The target is a YHS domain-containing protein from Planctomycetia, possibly a single domain of it: MLLLTATITGCGETDQTTTAPSVTAPVEATPMSFANSECPIMGGEPTEELTAEYDGKTIGFCCEGCPEKWAALSDEEKAEKFEEVKE

The starting binder is an antibody Fv, numbered sequentially along each chain: VH: QVQLVQSGAEVKKPGSSVKVSCKASGGTDNTYAISWVRQAPGQGLEWMGGIYIIFGMSNYAQKFQGRVTITADESTSTAYMELSSLRSEDTAVYYCARPSNAVVRHAMDVWGKGTTVTVSS VL: QSVLTQPPSVSAAPGQKVTISCSGSSSLIEKGYVSWYQQLPGTAPKLLIYDDNKRLSGIPDRFSGSKSGTSATLGITGLQTGDEADYYCGTVDRRGGATWVFGGGTKLTVL

The predicted pose of the binder on its target:
Amino acid sequence: MLLLTATITGCGETDQTTTAPSVTAPVEATPMSFANSECPIMGGEPTEELTAEYDGKTIGFCCEGCPEKWAALSDEEKAEKFEEVKE
Amino acid sequence: QVQLVQSGAEVKKPGSSVKVSCKASGGTDNTYAISWVRQAPGQGLEWMGGIYIIFGMSNYAQKFQGRVTITADESTSTAYMELSSLRSEDTAVYYCARPSNAVVRHAMDVWGKGTTVTVSS
Amino acid sequence: QSVLTQPPSVSAAPGQKVTISCSGSSSLIEKGYVSWYQQLPGTAPKLLIYDDNKRLSGIPDRFSGSKSGTSATLGITGLQTGDEADYYCGTVDRRGGATWVFGGGTKLTVL
Repeated sequence: MLLLTATITGCGETDQTTTAPSVTAPVEATPMSFANSECPIMGGEPTEELTAEYDGKTIGFCCEGCPEKWAALSDEEKAEKFEEVKE
Repeated sequence: QVQLVQSGAEVKKPGSSVKVSCKASGGTDNTYAISWVRQAPGQGLEWMGGIYIIFGMSNYAQKFQGRVTITADESTSTAYMELSSLRSEDTAVYYCARPSNAVVRHAMDVWGKGTTVTVSS
Repeated sequence: QSVLTQPPSVSAAPGQKVTISCSGSSSLIEKGYVSWYQQLPGTAPKLLIYDDNKRLSGIPDRFSGSKSGTSATLGITGLQTGDEADYYCGTVDRRGGATWVFGGGTKLTVL
């Protein structure tokens, strides 16, 4: 009379970890199409995910609330803020 | 020239909250952040967070996330910092500071005189 | 992570020169805008240098700022006893959204 021993060892660690991109990786220039070097609302780094068009130029923002605040500025306020951050 | 006038000294018990005010006067342009910077006795400067009054948008140092709330009243050009769940380690001078204009927008050339908060049992 | 490192103290005699270093990451120093503050005993900090090397109006030219790589430096020449103070570097970390970082401070003693 033989008793069971079935041990299921099926948990392979799913290693989906990839090596983080090296700063020495091939340099494909990431296009930066922003007319501004920093977010005109809060001063952080512009992101491609948060943008607006201004005077035929693309403005990048750093934070989710920033495009809305930009849109609410008067034309004079937009011109002042853009002059502070334009490239 | 812009000046920052802060509320008076506070003595608090552990577990309570404190709310410090910072009123900007003298032709203030509200498009620059008012920052809160604290300094414990004999210690360095520690940035807590800031607010752009015109936008009502706040940003916080990670250390204070969840304990500090920074708000503003645009009609009075006043920023507020509220720190909750006070501990003795929160005993410090609390400054507000901002740039005076666009040229110095990446620095803090205008400082309040500081508000001393003492937390003791 | 977001740390600016300064020597805890420096000293020199009146009339001499001293430098105060401020080191940090590339995001804080190379990509940041370094400012320098003087704090006299019992007073609020006072801005000396902004945008790495620009003197605020009214600051004597014996105060200077510079930046190279991941290190920034405040230079003070012609030391006076009134220069005895704590000195802080500060910068804006612009990743994600603008946040501020100060160095730990350097006590300058004029002997």

The site combines loops and helices. Heavy-chain CDR-H2 covers the target's hydrophobic Ile41, Met42 and Leu73, along with Lys69. CDR-H1 and CDR-H3 meet target Glu84, CDR-H3 also reaches Glu38, and light-chain CDR-L3 lies along target Gly44 and Glu45. All structures here are computed, and each change's effect is inferred from a model's assessment of the interface, not measured.

## Variant 1: CDR-L1

Assume light-chain Tyr33→Thr is introduced. Is binding predicted to drop? No, it is predicted to rise, and this becomes the current lead. The tyrosine only grazes target Glu38, and threonine makes no steady contact. Light-chain Arg94, however, gains a salt bridge to Glu38, so removing the ring may give that pair room to meet.

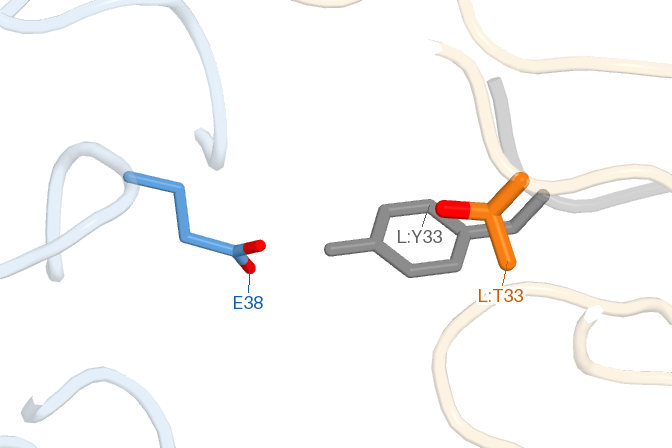
Light-chain Tyr33→Thr beside target Glu38, with the old side chain gray, the new one orange and target residues blue. Dashes in these pictures mark polar contacts in a single prediction; the description keeps to bonds found in a majority of the models.

## Variant 2: three heavy-chain loops

Might the variant with heavy-chain Tyr32→Gly, Tyr52→Phe and Ala102→Gly be expected to bind more poorly? No, predicted binding is similar, and the lead stays. Both glycines lose contact with target Glu84. Phe52 still packs against target Met42 but lacks the hydroxyl to bond to its backbone. Neither tyrosine's hydrogen bond seems essential, though new packing between heavy-chain Phe55 and target Lys81 may compensate.

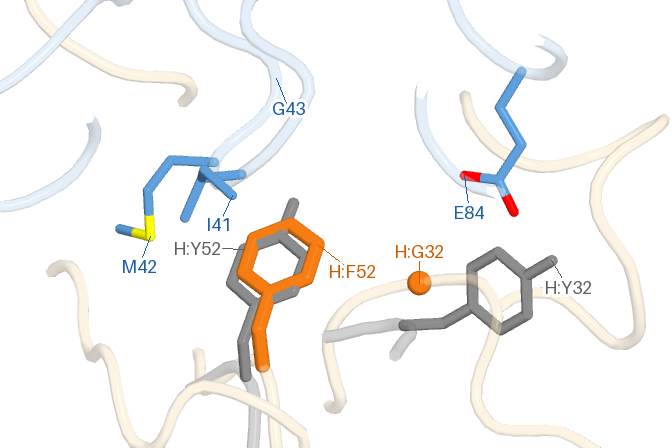
Heavy-chain Tyr52→Phe and Tyr32→Gly with target Ile41, Met42, Gly43 and Glu84.

## Variant 3: CDR-L3

Is it true that the variant with light-chain Arg95→His, Gly97→Asp and Ala98→Asn binds about as well as the current lead? No, it is predicted to bind far worse and is discarded. His95, like the arginine, only brushes target Glu45. Asp97 and Asn98 add hydrogen bonds to target Thr9 and the Met42 backbone, but the binder shifts and light-chain Arg94 stops packing against target Gly44 and Glu45. The new bonds may not repay the disturbed fit.

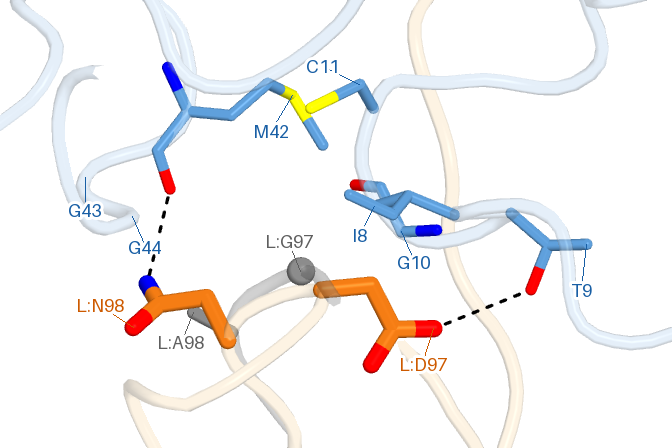
Light-chain Ala98→Asn and Gly97→Asp near target Thr9, Met42 and Gly43, with the old binder overlaid on the new pose.

## Variant 4: charged side chains

Does the variant with heavy-chain Ile54→Arg and Asp109→Ser plus light-chain Arg94→Lys hold the target more tightly? The prediction says yes, making it the current lead. Arg54 forms a salt bridge with target Glu77, where isoleucine had no steady contact. Lys94 keeps the bridge to target Glu38, and position 109 stays off the interface. As the pose adjusts, heavy-chain Thr31 hydrogen-bonds to target Lys81. Added positive charge plausibly suits this acidic surface, though no single change can be credited.

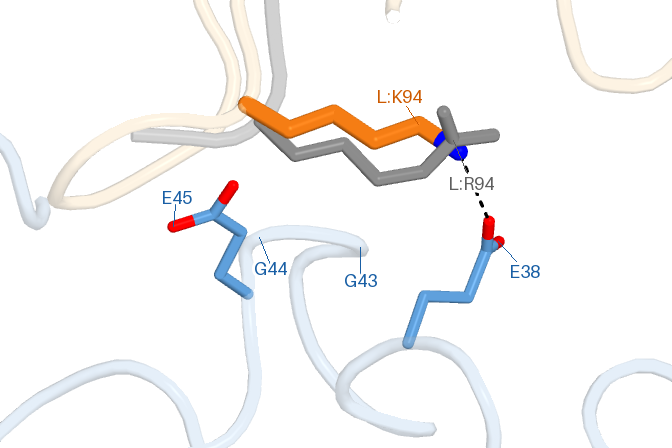
Light-chain Arg94→Lys with target Glu38, Gly43, Gly44 and Glu45.

## Variant 5: CDR-H2 and CDR-H3

With heavy-chain Tyr52→Thr, Ser58→Lys and Ala102→Met, is the binder predicted to be stronger or weaker than the current lead? Weaker, so it is set aside. Thr52 gives up both packing and hydrogen bonding with target Met42 and merely skims Ile41. Contacts at heavy-chain 58 and 102 hardly alter, leaving the missing aromatic ring as the likeliest cause.

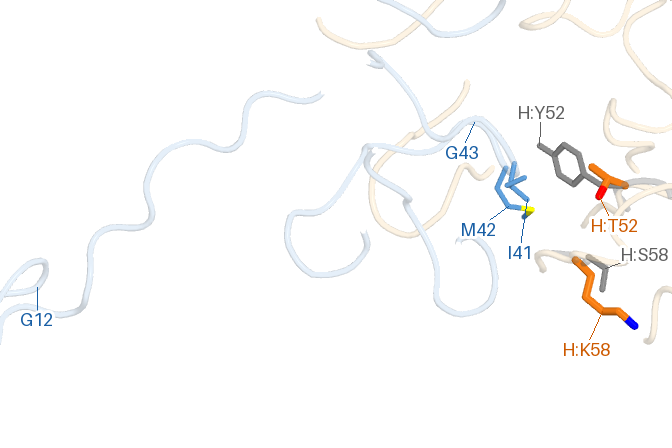
Heavy-chain Tyr52→Thr and Ser58→Lys near target Ile41, Met42 and Gly43.

## Variant 6: CDR-H3 and CDR-L3

What do heavy-chain His106→Gln and light-chain Lys94→His and Ala98→Trp do to the strength of the complex? They weaken it in the model and are not kept. Gln106 preserves a hydrogen bond to target Glu38, but the mostly neutral His94 replaces a salt bridge to that residue with packing. Trp98 presses against target Gly43 and the pose moves. Lost charge or added bulk could be responsible.

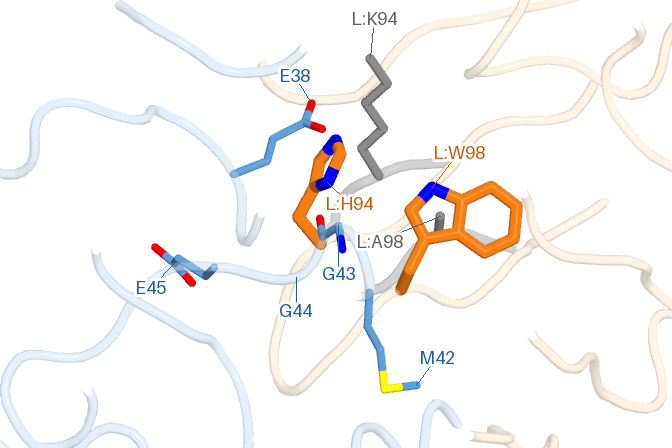
Light-chain Lys94→His and Ala98→Trp along target Glu38 and Met42 through Glu45.

## Variant 7: a valine and two asparagines

Suppose heavy-chain Ser58→Val and Ala102→Asn are combined with light-chain Lys94→Asn. Is binding predicted to drop? Yes, and the lead is unchanged. The short, neutral Asn94 keeps its backbone bond to target Glu45 but loses the bridge to Glu38. Val58 and Asn102 make much the same contacts as before, while heavy-chain Met57 slips off target Cys66. The shift in pose may matter as much as the charge.

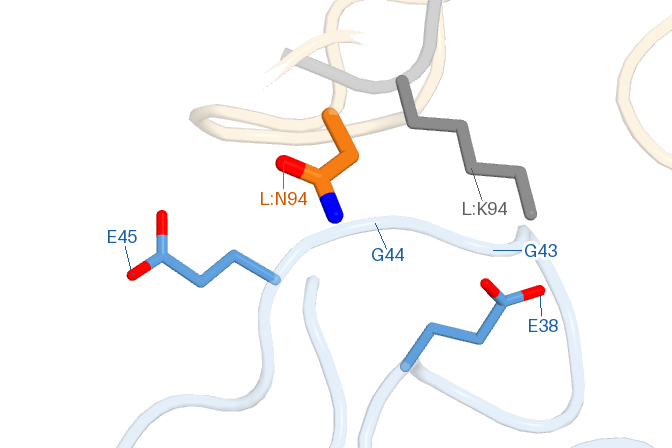
Light-chain Lys94→Asn with target Glu38, Gly44 and Glu45.

## Variant 8: CDR-H2 and CDR-L3

Might heavy-chain Tyr52→Lys with light-chain Lys94→Leu and Ala98→Asn be expected to bind more poorly? Yes, much poorer binding is expected, and the variant is dropped. Lys52 still packs on target Met42, but bonds to the Ile41 backbone instead and puts a charge by a hydrophobic patch. Leu94 loses both the bridge to target Glu38 and packing on Gly44, while Asn98 only grazes Met42. Disturbing two contact regions together probably compounds the cost.

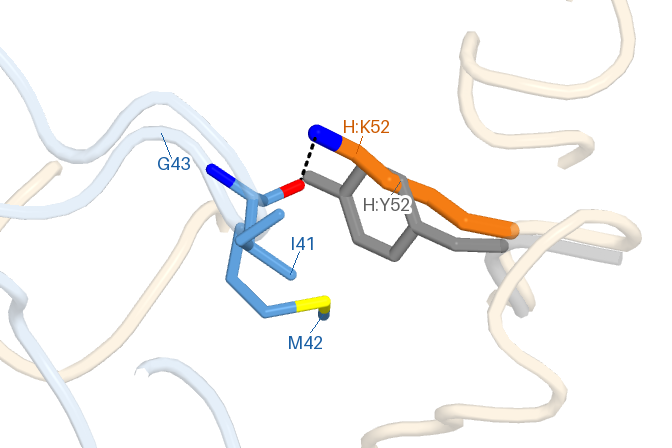
Heavy-chain Tyr52→Lys with target Ile41, Met42 and Gly43.

## Variant 9: heavy-chain position 102

True or false: the heavy-chain Ala102→Pro variant and the current lead bind about equally? True, by prediction, so alanine stays. Proline packs against target Glu84 just as alanine does, suggesting that this spot accepts a compact side chain even with a stiffer backbone.

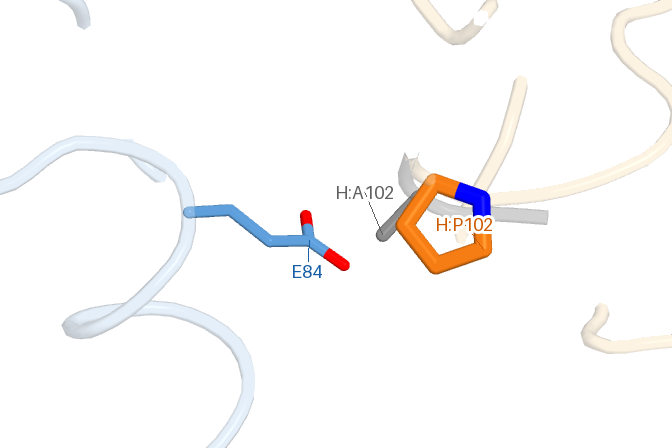
Heavy-chain Ala102→Pro beside target Glu84.

## Variant 10: across the heavy chain

Does the variant with heavy-chain Thr31→Arg, Phe55→Tyr and Arg105→Tyr grip the target more tightly? Seemingly not: its predicted grip loosens greatly, and it is discarded. Arg31 trades a hydrogen bond to target Lys81 for a salt bridge with Glu80. Tyr55 retains target Ile41 and Leu73 but loses Lys69. Tyr105 hydrogen-bonds to target Glu38 without the arginine's charge pairing. The new bridge apparently cannot offset these losses.

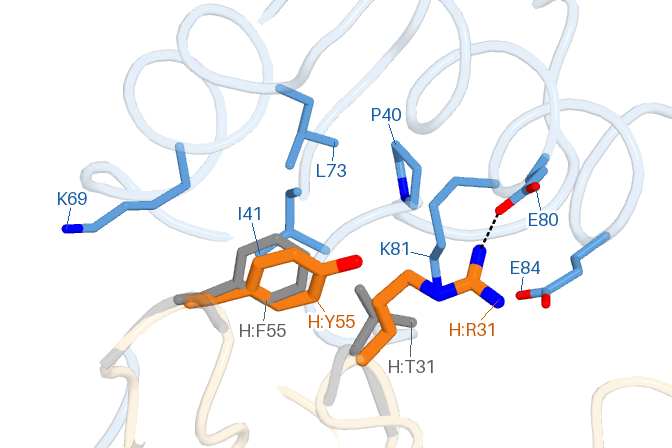
Heavy-chain Phe55→Tyr and Thr31→Arg with target Ile41, Lys69, Leu73, Glu80 and Lys81.

## Variant 11: heavy-chain position 101

Is the heavy-chain Asn101→Ser variant a stronger or weaker binder than the current lead? Neither: it is predicted to bind equivalently and is not adopted. The pose moves, but neither side chain steadily touches the target, which probably explains the tolerance.

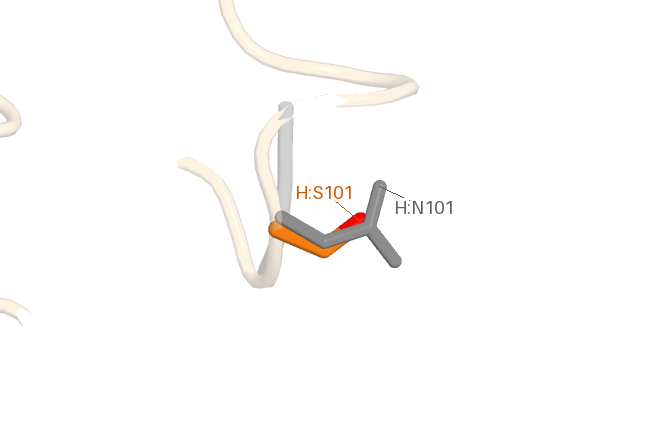
Heavy-chain Asn101→Ser, with no target residue close enough to be drawn.

## Variant 12: heavy-chain 54, 58 and 102

What do heavy-chain Arg54→Glu, Ser58→Leu and Ala102→Lys do to the complex? They are predicted to weaken it sharply, so the lead stands. Glu54 pairs with target Lys81 but now faces Glu77 with a like charge. Heavy-chain Thr31 loses Lys81, and Lys102 scarcely reaches target Glu84. Leu58 remains peripheral. Turning attraction into repulsion at Glu77 is a plausible contributor.

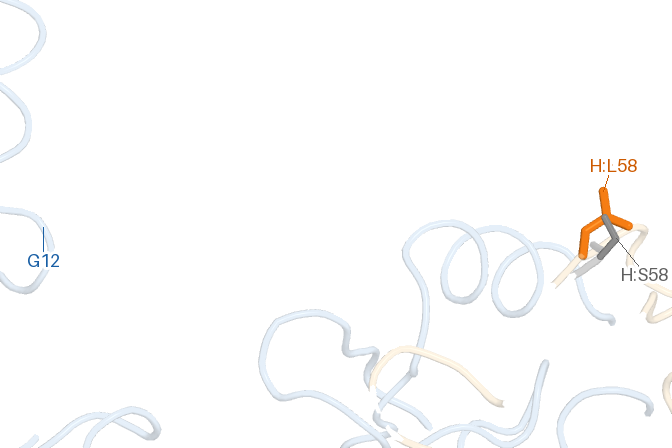
Heavy-chain Ser58→Leu near target Gly12.

## Variant 13: CDR-H1, CDR-H3 and CDR-L3

Assume heavy-chain Tyr32→Asn and Arg105→Lys are introduced with light-chain Gly97→Ala. Is binding predicted to fall? Yes, and none is kept. Asn32 loses contact with target Glu84. Lys105 keeps the bridge to target Glu38 and the bond to the Glu84 backbone, but no longer packs against Glu84. Ala97 makes only glancing contacts, while light-chain Ala98 gains a backbone bond to target Met42. The contacts do not single out a cause.

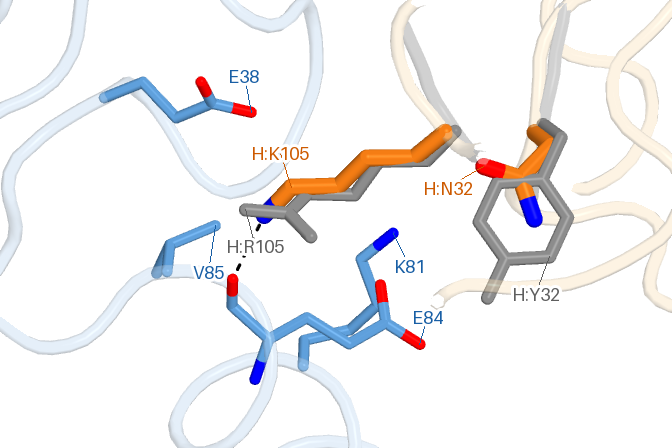
Heavy-chain Arg105→Lys and Tyr32→Asn with target Glu38, Lys81, Glu84 and Val85.

## Variant 14: CDR-H1 and CDR-H2

Might heavy-chain Tyr32→Leu, Ala33→Gln and Asn59→Leu be expected to give poorer binding? No, this variant should bind better, and it becomes the current lead. Leu32 leaves target Glu84 and brushes Lys81, while Gln33 has no steady contact. Leu59 packs on target Met42 as asparagine did, perhaps offering a better hydrophobic match. In the shifted pose, light-chain Ala98 gains a backbone bond to Met42 and packs on target Gly43. Those gains also appear in variant 13, so they cannot be the whole explanation.

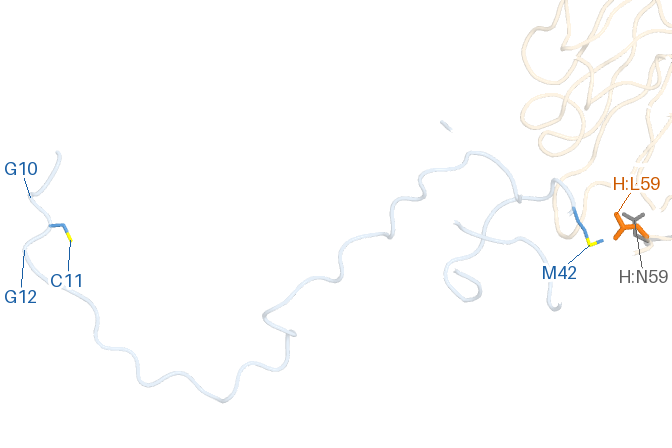
Heavy-chain Asn59→Leu with target Gly10, Cys11, Gly12 and Met42.

## Variant 15: heavy-chain 52, 102 and 105

Is it true that heavy-chain Tyr52→Leu, Ala102→Gln and Arg105→Ile leave binding about equal? No, predicted binding is far worse, and the lead stays. Leu52 packs against target Ile41 and Met42 without a hydrogen bond. Gln102 and Ile105 make no steady contact, giving up their predecessors' links to target Glu84 and the arginine's bridge to Glu38. Releasing so much of CDR-H3 probably drives the decline.

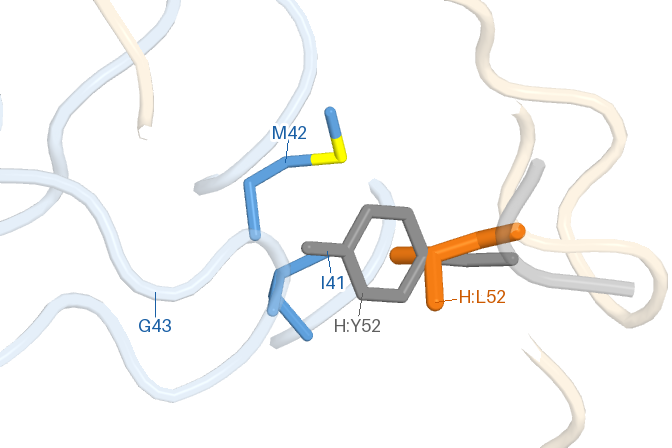
Heavy-chain Tyr52→Leu with target Ile41, Met42 and Gly43.

## Variant 16: heavy-chain position 32

Does the heavy-chain Leu32→Asp variant hold on more tightly? Seemingly not: the modelled grip is much looser, so leucine stays. Aspartate makes no steady contact, the binder shifts, and heavy-chain Thr31 loses its hydrogen bond and packing with target Lys81. Since a variant with glycine here is tolerated, the problem may be negative charge near an acidic surface rather than lost bulk.

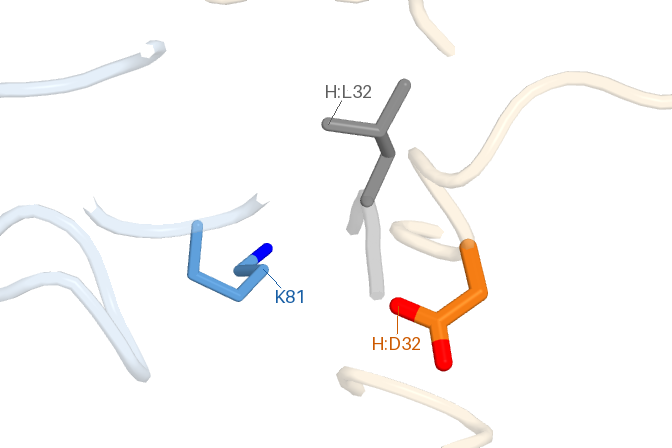
Heavy-chain Leu32→Asp near target Lys81.

## Variant 17: two arginines and a glycine

Which better describes the variant with heavy-chain Ala102→Arg and light-chain Lys94→Arg and Ala98→Gly, stronger or weaker? Weaker, by prediction, so it is passed over. Arg102 gains a salt bridge to target Glu84 but sits near the like-charged Lys81. Arg94 swaps the bridge to target Glu38 for backbone contacts at Ser37 and Gly43. Gly98 loses its bond to target Met42 and packing on Gly43. Any of these might outweigh the new bridge.

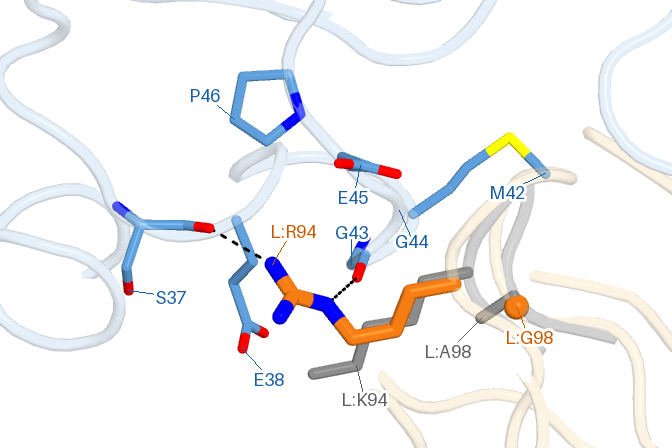
Heavy-chain neighbours aside, light-chain Lys94→Arg and Ala98→Gly are shown along target Glu38 and Met42 through Glu45, with the old binder overlaid on the new pose.

## Variant 18: light-chain position 94

What does light-chain Lys94→Arg alone do to the strength of the complex? Nothing notable is predicted, and lysine stays. Arginine keeps the packing on target Gly44 and the backbone bond to Glu45 but lacks the Glu38 bridge. That bridge therefore seems dispensable here, and variant 17's decline more likely involves its other changes.

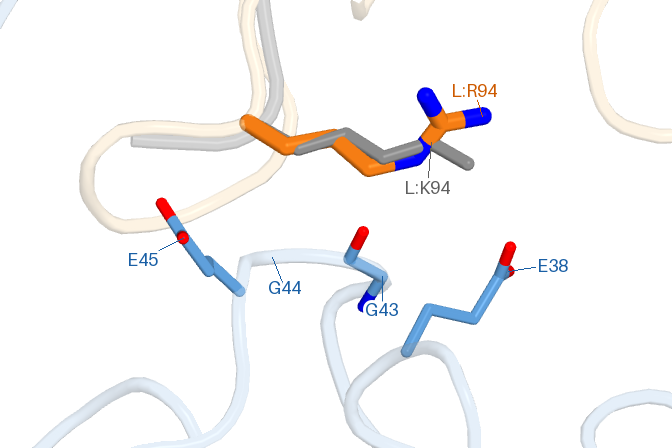
Light-chain Lys94→Arg with target Glu38, Gly44 and Glu45, with the old binder overlaid on the new pose.

## What the target wants

The best design overall is variant 14, predicted to bind far better than the start, with a confidently modelled interface. It carries heavy-chain Tyr32→Leu, Ala33→Gln, Ile54→Arg, Asn59→Leu and Asp109→Ser, plus light-chain Tyr33→Thr and Arg94→Lys.

Its sequence is: VH: QVQLVQSGAEVKKPGSSVKVSCKASGGTDNTLQISWVRQAPGQGLEWMGGIYIRFGMSLYAQKFQGRVTITADESTSTAYMELSSLRSEDTAVYYCARPSNAVVRHAMSVWGKGTTVTVSS VL: QSVLTQPPSVSAAPGQKVTISCSGSSSLIEKGTVSWYQQLPGTAPKLLIYDDNKRLSGIPDRFSGSKSGTSATLGITGLQTGDEADYYCGTVDKRGGATWVFGGGTKLTVL

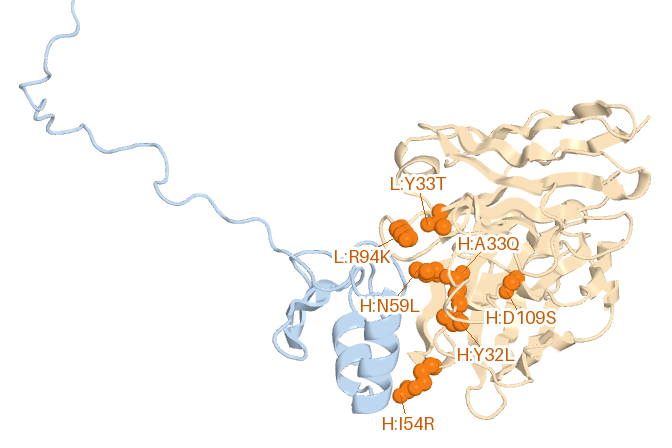
The whole final complex, with the target pale blue, the binder pale orange and side chains that differ from the start as orange spheres.

The predictions favor hydrophobic cover for target Ile41, Met42 and Leu73, supplied by an aromatic ring at heavy-chain 52 together with Phe55, Met57 and Leu59. Around that core they favor positive charge: heavy-chain Arg54 facing target Glu77, heavy-chain Arg105 facing Glu38 with help from His106, and lysine or arginine at light-chain 94, whose backbone bonds to target Glu45. Small side chains fit best at heavy-chain 31, beside target Lys81, at heavy-chain 102, against Glu84, and at light-chain 33, while alanine at light-chain 98 sits closely against target Met42 and Gly43.

They disfavor acidic residues at heavy-chain 32 and 54, loss of the ring at 52 or the arginine at 105, long side chains at 102, and neutral ones at light-chain 94. Of these warnings, only aspartate at heavy-chain 32 is tested alone, so the others are inferences from changes made together.